# Antibody replacements at a MazG helix and loop

An arginine at the end of a helix, just ahead of a charged loop, marked the centre of the site. The target was a bacterial protein containing a putative MazG NTP pyrophosphohydrolase catalytic core domain, and the binder was an antibody Fv.

Target: MSNIYEDAVEKFGKDHQLLVTAEELSEAAVKIIQLVNRKRDVEDELIEELADCIIMLRQCKVIYGAELDAAVDRKLKKVAGHVYGS

Starting Fv: VH: QVQLVQSGAEVKKPGASVKVSCKASGYDDDSLDYNWVRQAPGQGLEWMGWIFPSIGIANYAQKVQGRVTMTADTSTSTAYMDLRSLRSDDTAVYYCARLTYVEDDGYYLVLGVWGQGTTVTVSS VL: DIVMTQTPLSLSVTPGQPASISCKSSQSVVNKKGYNFLYWYLQKPGQPPQLLIYEASNRFSGVPDRFSGSGSGTDFTLKISRVEAEDVGIYYCMQGYEEPETFGQGTKVEIK

Structure prediction before any mutation:
Amino acid sequence: MSNIYEDAVEKFGKDHQLLVTAEELSEAAVKIIQLVNRKRDVEDELIEELADCIIMLRQCKVIYGAELDAAVDRKLKKVAGHVYGS
Amino acid sequence: QVQLVQSGAEVKKPGASVKVSCKASGYDDDSLDYNWVRQAPGQGLEWMGWIFPSIGIANYAQKVQGRVTMTADTSTSTAYMDLRSLRSDDTAVYYCARLTYVEDDGYYLVLGVWGQGTTVTVSS
Amino acid sequence: DIVMTQTPLSLSVTPGQPASISCKSSQSVVNKKGYNFLYWYLQKPGQPPQLLIYEASNRFSGVPDRFSGSGSGTDFTLKISRVEAEDVGIYYCMQGYEEPETFGQGTKVEIK
């Protein structure tokens, strides 16, 4: 039994879901800038946009698989260096 | 102290495009938005949108959505506003304005620095 | 869109006398944290707008203390305690609460 993310990529296609991902990332970015720089009451809306981003990024994980996982592991080691100073 | 210097006046025909530049001098912070505001002759001020220069994300007023592109080049501290498919009612002075802090450790950002304005005239 | 309505649209003042400008918004411009996203600008003849007041009542850097702002929610006032010749120009209120950010029609202040 496939999961919802696999089913969505299969139904709508890789290129379409990548473009939807670009839309959701852009919408979240606008909300973050509105929240931080313009002090707008958009926290609830930002949470909704971030949820959309997470859902779409999980579909990106379906598309790219182990290659994406390996990249995340490499990036986390770099982040740990900055956070812990080692 | 940031100062904003805009490109010179432009005369265009209907259907053309115009690209106005806004160069920041002095201390420049790529996390502070550039805003564009225009003023038609004898009229009030109309906000057009903003560009967040660090990652090039912009948000536009719906009235100009689809005809405007705002960009920034952080290596030259310059913002651009490109308005396409010009109409006679786009004749205006176009201002760039920059978010600035109001206190040393301030929470508040305001449009505290404005460029000198760029006159764009659209006529046949 | 939030409509900003200024009154009066024109004001002729004897030097040294007070001036008062009203700005009313079609809806509240106060966020959940209590910030008034209401700003006052002066556009002197031939110049870009310059910020006078932010968050309804705070003077921007370098603005003389004869300028004061008041109000909250939808009803705001700019006062000039003693108008000077350098105060001539068009005054705009602006809301930054939501996009599109919008300006009032302007109030032209002249010396008579």

All structures and binding outcomes were computer predictions rather than measurements. Binder residues are labelled heavy or light and numbered sequentially along each chain.

That arginine, target R38, initially met heavy D33, N35 and W50 and light E101. The heavy chain covered target V30, I33 and N37 on the helix, while the light chain faced the target's K39, R40 and D41 loop.

## Light F37E and E101L

Light F37 rested against target K39, and light E101 formed salt bridges with target R38 and R40. The variant was predicted to engage the target less strongly than the running best, the starting Fv. It could not be placed reliably, but leucine cannot form salt bridges, a plausible cost.

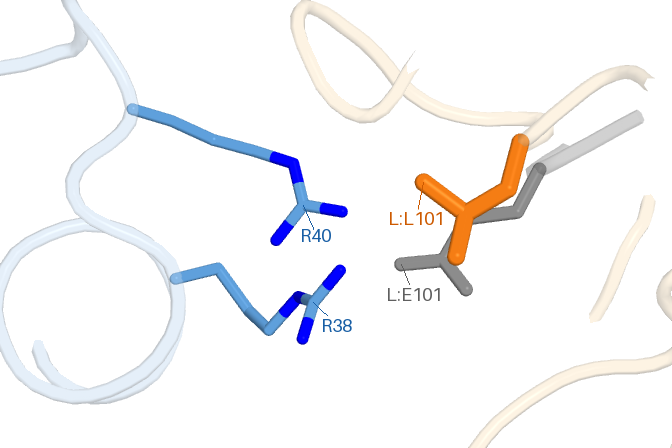
Light E101L beside target R38 and R40, with the old side chain gray, the new one orange and target residues blue. In every panel, a dashed line is a polar contact in that particular model; the text goes by what most predictions agree on, which may be fewer bonds.

## Heavy D33G, N35I and Y107A

Heavy D33 bonded to target N37 and R38, heavy N35 hydrogen-bonded to that arginine, and heavy Y107 lay against target K39. The predicted effect on affinity was strongly detrimental. No dependable pose emerged, and the lost polar groups could not be weighed separately from the lost ring.

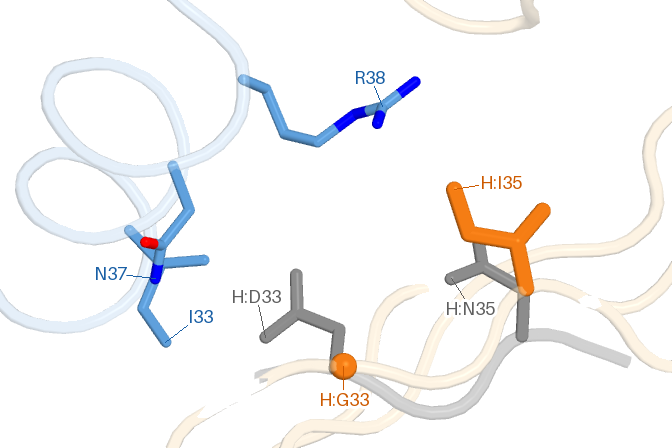
Heavy D33G and N35I with target I33, N37 and R38.

## Light N31Y and F37D

Light N31 grazed target K39 and D41, while light F37 packed against that lysine. The pair was annotated as affinity-reducing in the prediction. Its geometry was uncertain, though a short acid may have been a poor substitute for a ring along the lysine's hydrocarbon stem.

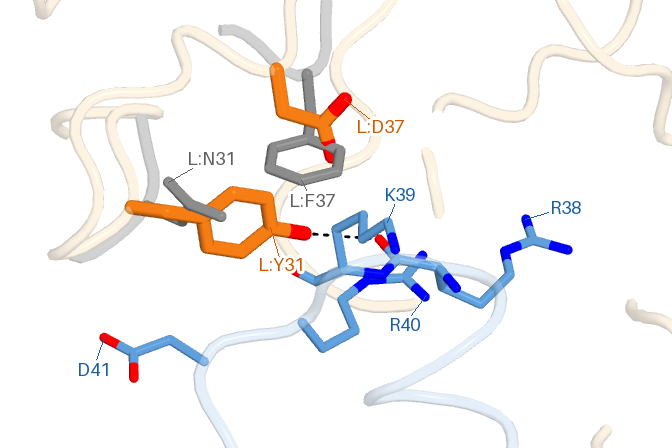
Light N31Y and F37D beside target R38 through D41.

## Heavy Y107E and light E101D

Heavy Y107 contacted target K39, and light E101 bridged target R38 and R40. This candidate's computed affinity came out behind the running best. Heavy E107 only brushed the lysine, light D101 paired with target R38 alone, and heavy D33 lost its bridge to that arginine. Either thinner packing or weaker charge pairing could have been responsible.

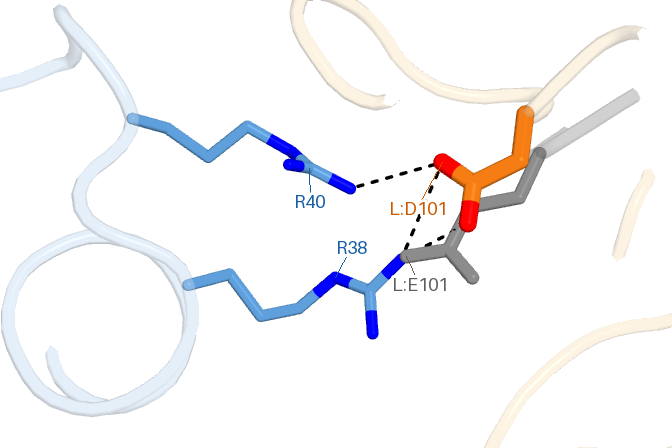
Light E101D with target R38 and R40.

## Heavy S31R and light F37Y

The heavy S31 backbone hydrogen-bonded to target N37, and light F37 leaned on target K39. Together, the replacements appeared to favor binding in the model, and this candidate became the running best.

Heavy R31 kept the backbone bond. Light Y37 packed against target R38 and hydrogen-bonded to the backbone of target R38 and K39. The added hydroxyl offered a likely explanation, although neither replacement was tested alone.

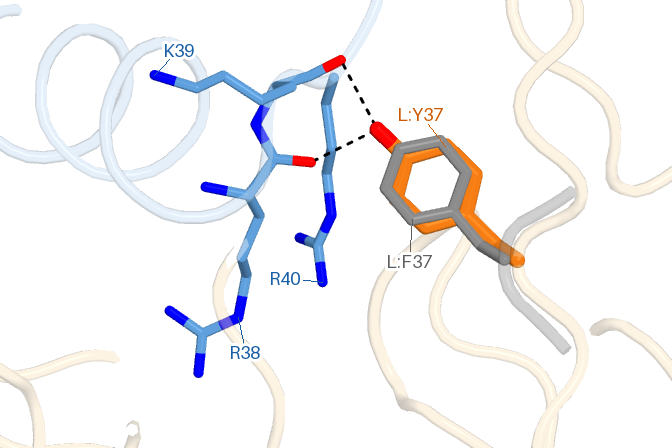
Light F37Y with target R38, K39 and R40.

## Light Y97K and E101D

In the running best, light Y97 skimmed target R40 and D41, and light E101 paired with target R38 and R40. Of the two designs, the better predicted binder was the running best.

Light K97 made little contact, light D101 kept both bridges, and light Y37 gained packing. However, heavy D33 and N35 lost their bonds to target R38, and light N31 lost its bond to the target K39 backbone. These indirect losses may have outweighed the gain.

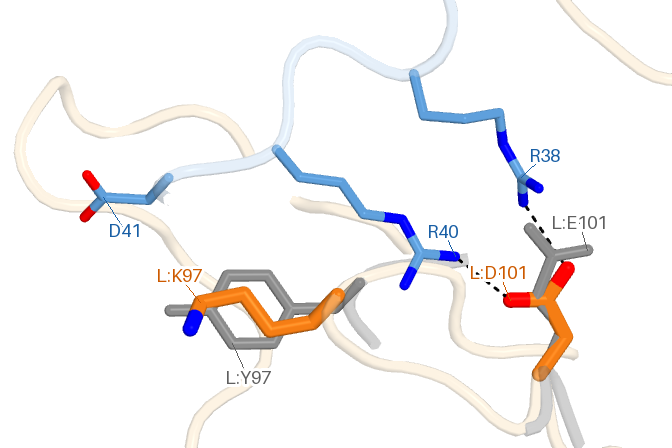
Light E101D and Y97K with target R38, R40 and D41.

## Heavy A58L and light G96N

Heavy A58 scarcely reached target V30, and the light G96 backbone bonded to target R40. The variant was expected to bind less strongly than the running best. Both contacts persisted and heavy I57 gained helix packing, but heavy W50 lost its packing with target V30 and light E101 its bridge to target R40. The larger side chains may have unsettled their neighbours.

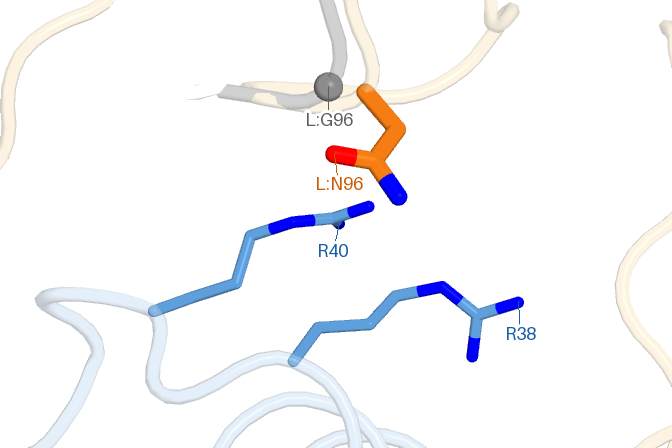
Light G96N with target R38 and R40.

## Heavy Y107F and light N31T

Heavy Y107 packed against target K39, whose backbone bonded to light N31. The modelled effect on affinity was detrimental. Heavy F107 retained its packing, but light T31 rested on target D41 without the backbone bond, and heavy Y108 lost its packing against the lysine. A looser hold on the loop was the likely cost.

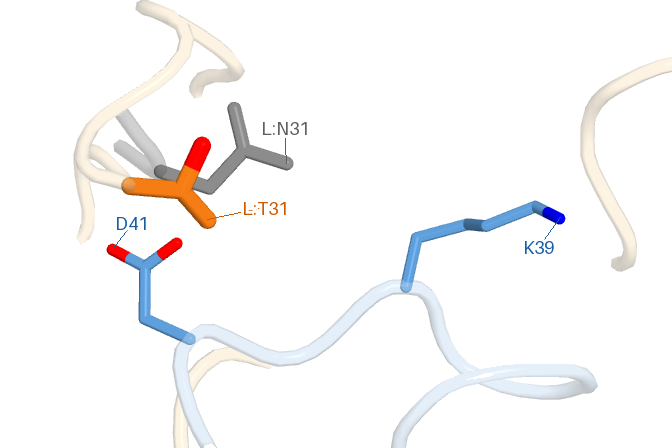
Light N31T with target K39 and D41.

## Heavy F52W, N59Q and Y108D

Heavy F52 covered target I33, heavy N59 grazed target V30 and Q34, and heavy Y108 lay against target K39. The prediction marked this set as strongly affinity-reducing. Without a trustworthy pose, crowding at the helix and lost aromatic packing at the loop both remained possible.

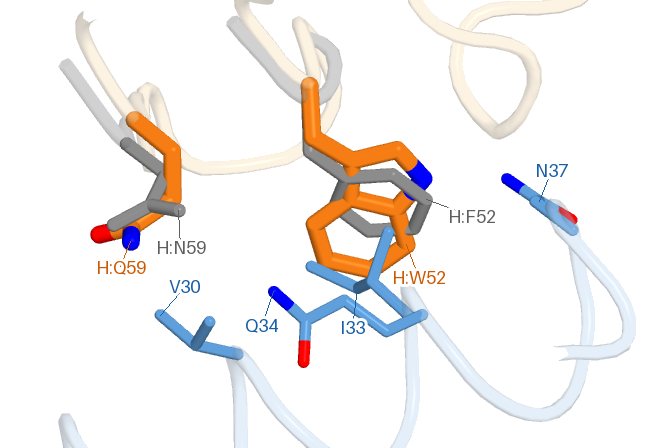
Heavy F52W and N59Q with target V30, I33, Q34 and N37.

## Heavy W50Y and light E99H

Heavy W50 spanned target V30, I33 and R38, while light E99 hydrogen-bonded to target Q34 and paired with target R40. Predicted affinity came out far behind the running best. The new contacts were unresolved, but a smaller ring and a missing negative charge could each have hurt.

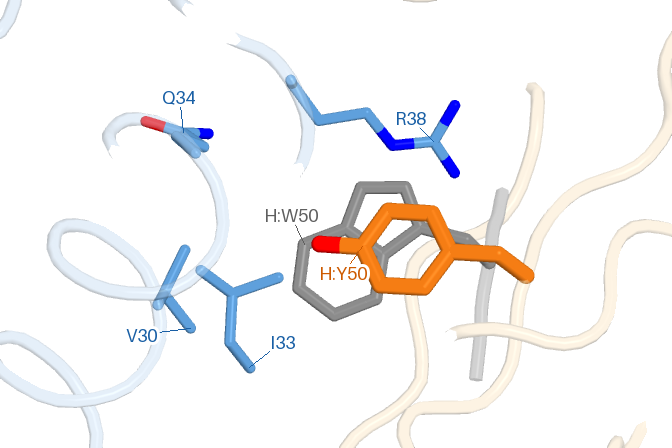
Heavy W50Y with target V30, I33, Q34 and R38.

## Heavy R31S and L109A, light E99Y

Heavy R31 and L109 both contacted target N37, and light E99 held target Q34 and R40. As a group, the replacements appeared to disfavor modelled binding sharply. No reliable placement was found. Removal of the light E99 acid was again a suspect, though not an isolated one.

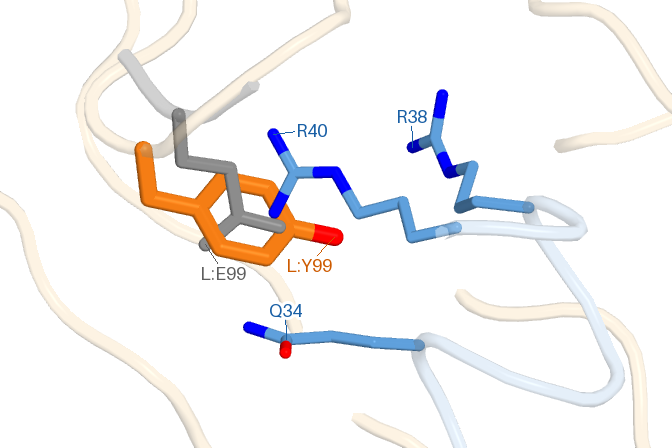
Light E99Y with target Q34, R38 and R40.

## Heavy L109Y and light E99D

Heavy L109 pressed against target N37, while light E99 bonded to target Q34 and R40 and also packed along that arginine. Between this candidate and the running best, the prediction preferred the running best.

Light D99 kept the polar bonds but not the packing, suggesting that length mattered as well as charge. Heavy Y109 still met target N37, but heavy D33 lost its bond there and heavy Y107 its packing against target K39.

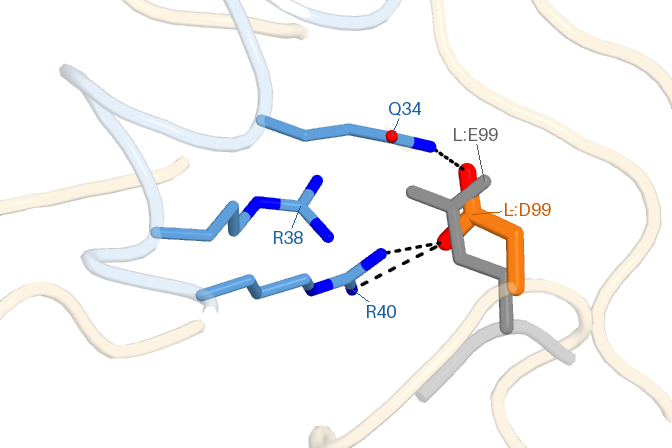
Light E99D with target Q34, R38 and R40.

## Heavy I57W and light K32N

Heavy I57 lightly touched target A29, V30 and I33. Light K32 packed against target D41 and bonded to it through its own backbone. The variant was predicted to engage far less strongly than the running best. No pose was firm enough to explain why.

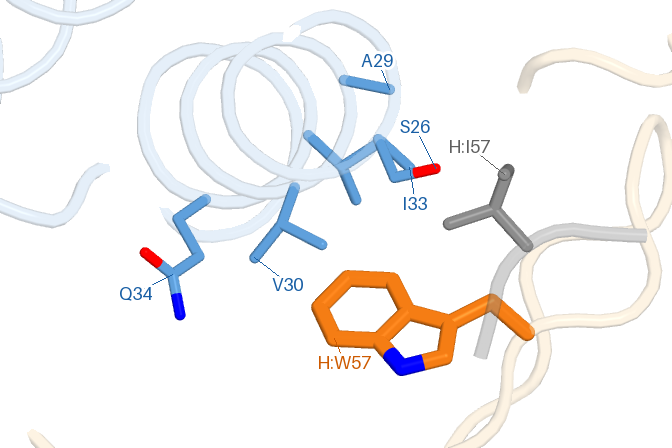
Heavy I57W with target S26, A29, V30, I33 and Q34.

## Heavy L109G, light Y37L and Y97K

Heavy L109 packed against target N37, light Y37 bonded to the backbone of target R38 and K39, and light Y97 grazed target R40 and D41. The predicted effect on affinity was strongly beneficial, and all three replacements were carried forward.

The heavy G109 backbone bonded to target R38 and to the backbone of target N37. Light L37 packed against target K39, and light K97 gained packing and a backbone-to-backbone bond with target D41. Heavy E103 formed a salt bridge with target K39, and heavy Y107 and Y108 added packing, while heavy D33 and N35 lost their bonds.

Glycine, lacking a side chain, may have let the backbone approach more closely, but its share could not be isolated.

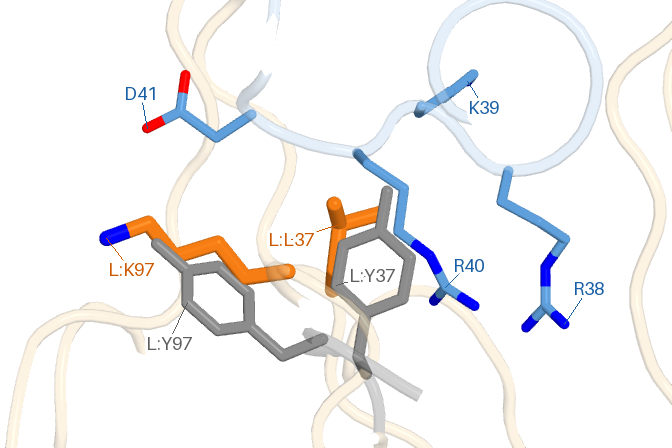
Light Y37L and Y97K beside target R38 through D41.

## Heavy D33T and light E101D

Heavy D33 now only brushed target I33 and N37, while light E101 still bridged target R38 and R40. The pair was annotated as affinity-enhancing in the model and was kept.

The heavy T33 backbone bonded to target N37, and light D101 retained both bridges, although heavy Y107 lost packing with target V36 and heavy G109 its bond to target R38. Both earlier light E101D candidates had lost the heavy D33 salt bridge. Here it was already gone, which may have made the shorter acid acceptable.

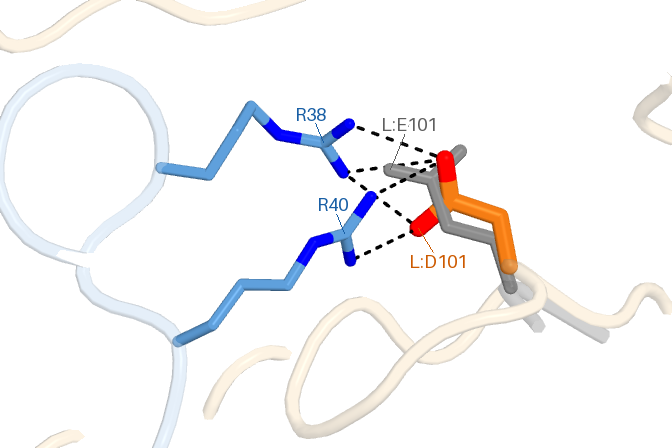
Light E101D beside target R38 and R40.

## The resulting design

The overall best carried heavy S31R, D33T and L109G with light F37L, Y97K and E101D. Its interface was confidently modelled, and its predicted binding was far better than the starting Fv's.

Final Fv: VH: QVQLVQSGAEVKKPGASVKVSCKASGYDDDRLTYNWVRQAPGQGLEWMGWIFPSIGIANYAQKVQGRVTMTADTSTSTAYMDLRSLRSDDTAVYYCARLTYVEDDGYYGVLGVWGQGTTVTVSS VL: DIVMTQTPLSLSVTPGQPASISCKSSQSVVNKKGYNLLYWYLQKPGQPPQLLIYEASNRFSGVPDRFSGSGSGTDFTLKISRVEAEDVGIYYCMQGKEEPDTFGQGTKVEIK

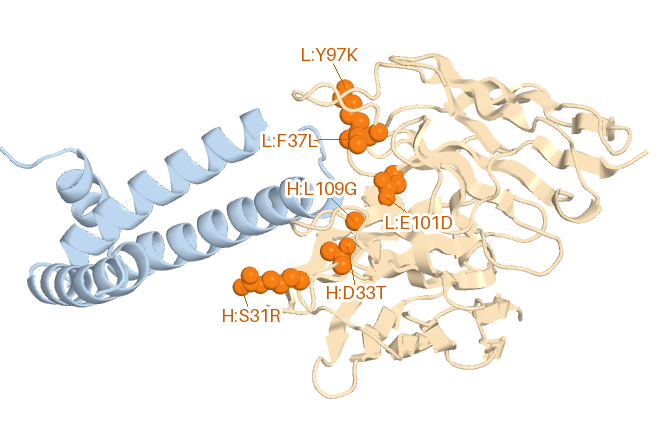
The final complex, with the target pale blue, the binder pale orange and side chains changed from the start as orange spheres.

## What the target wanted

The predictions favored acids facing target R38 and R40: glutamate at light 99 and, depending on its surroundings, aspartate or glutamate at light 101. Aromatic heavy W50 and F52 covered the hydrophobic patch at target V30 and I33. Target K39 was best served by packing from heavy Y108 and light Y35 and L37, with heavy E103 and light E55 matching its charge.

Backbone hydrogen bonds carried much of the rest, from heavy 31, 33, 107 and 109 to target N37, and from light 32, 96 and 97 to target R40 and D41. The favored design had glycine at heavy 109 and light 96.

The predictions disfavored candidates with acids replacing rings beside target K39, with light E99 altered, or with extra bulk at heavy 52, 57 or 58. Since every candidate combined replacements, these preferences applied most firmly to the combinations.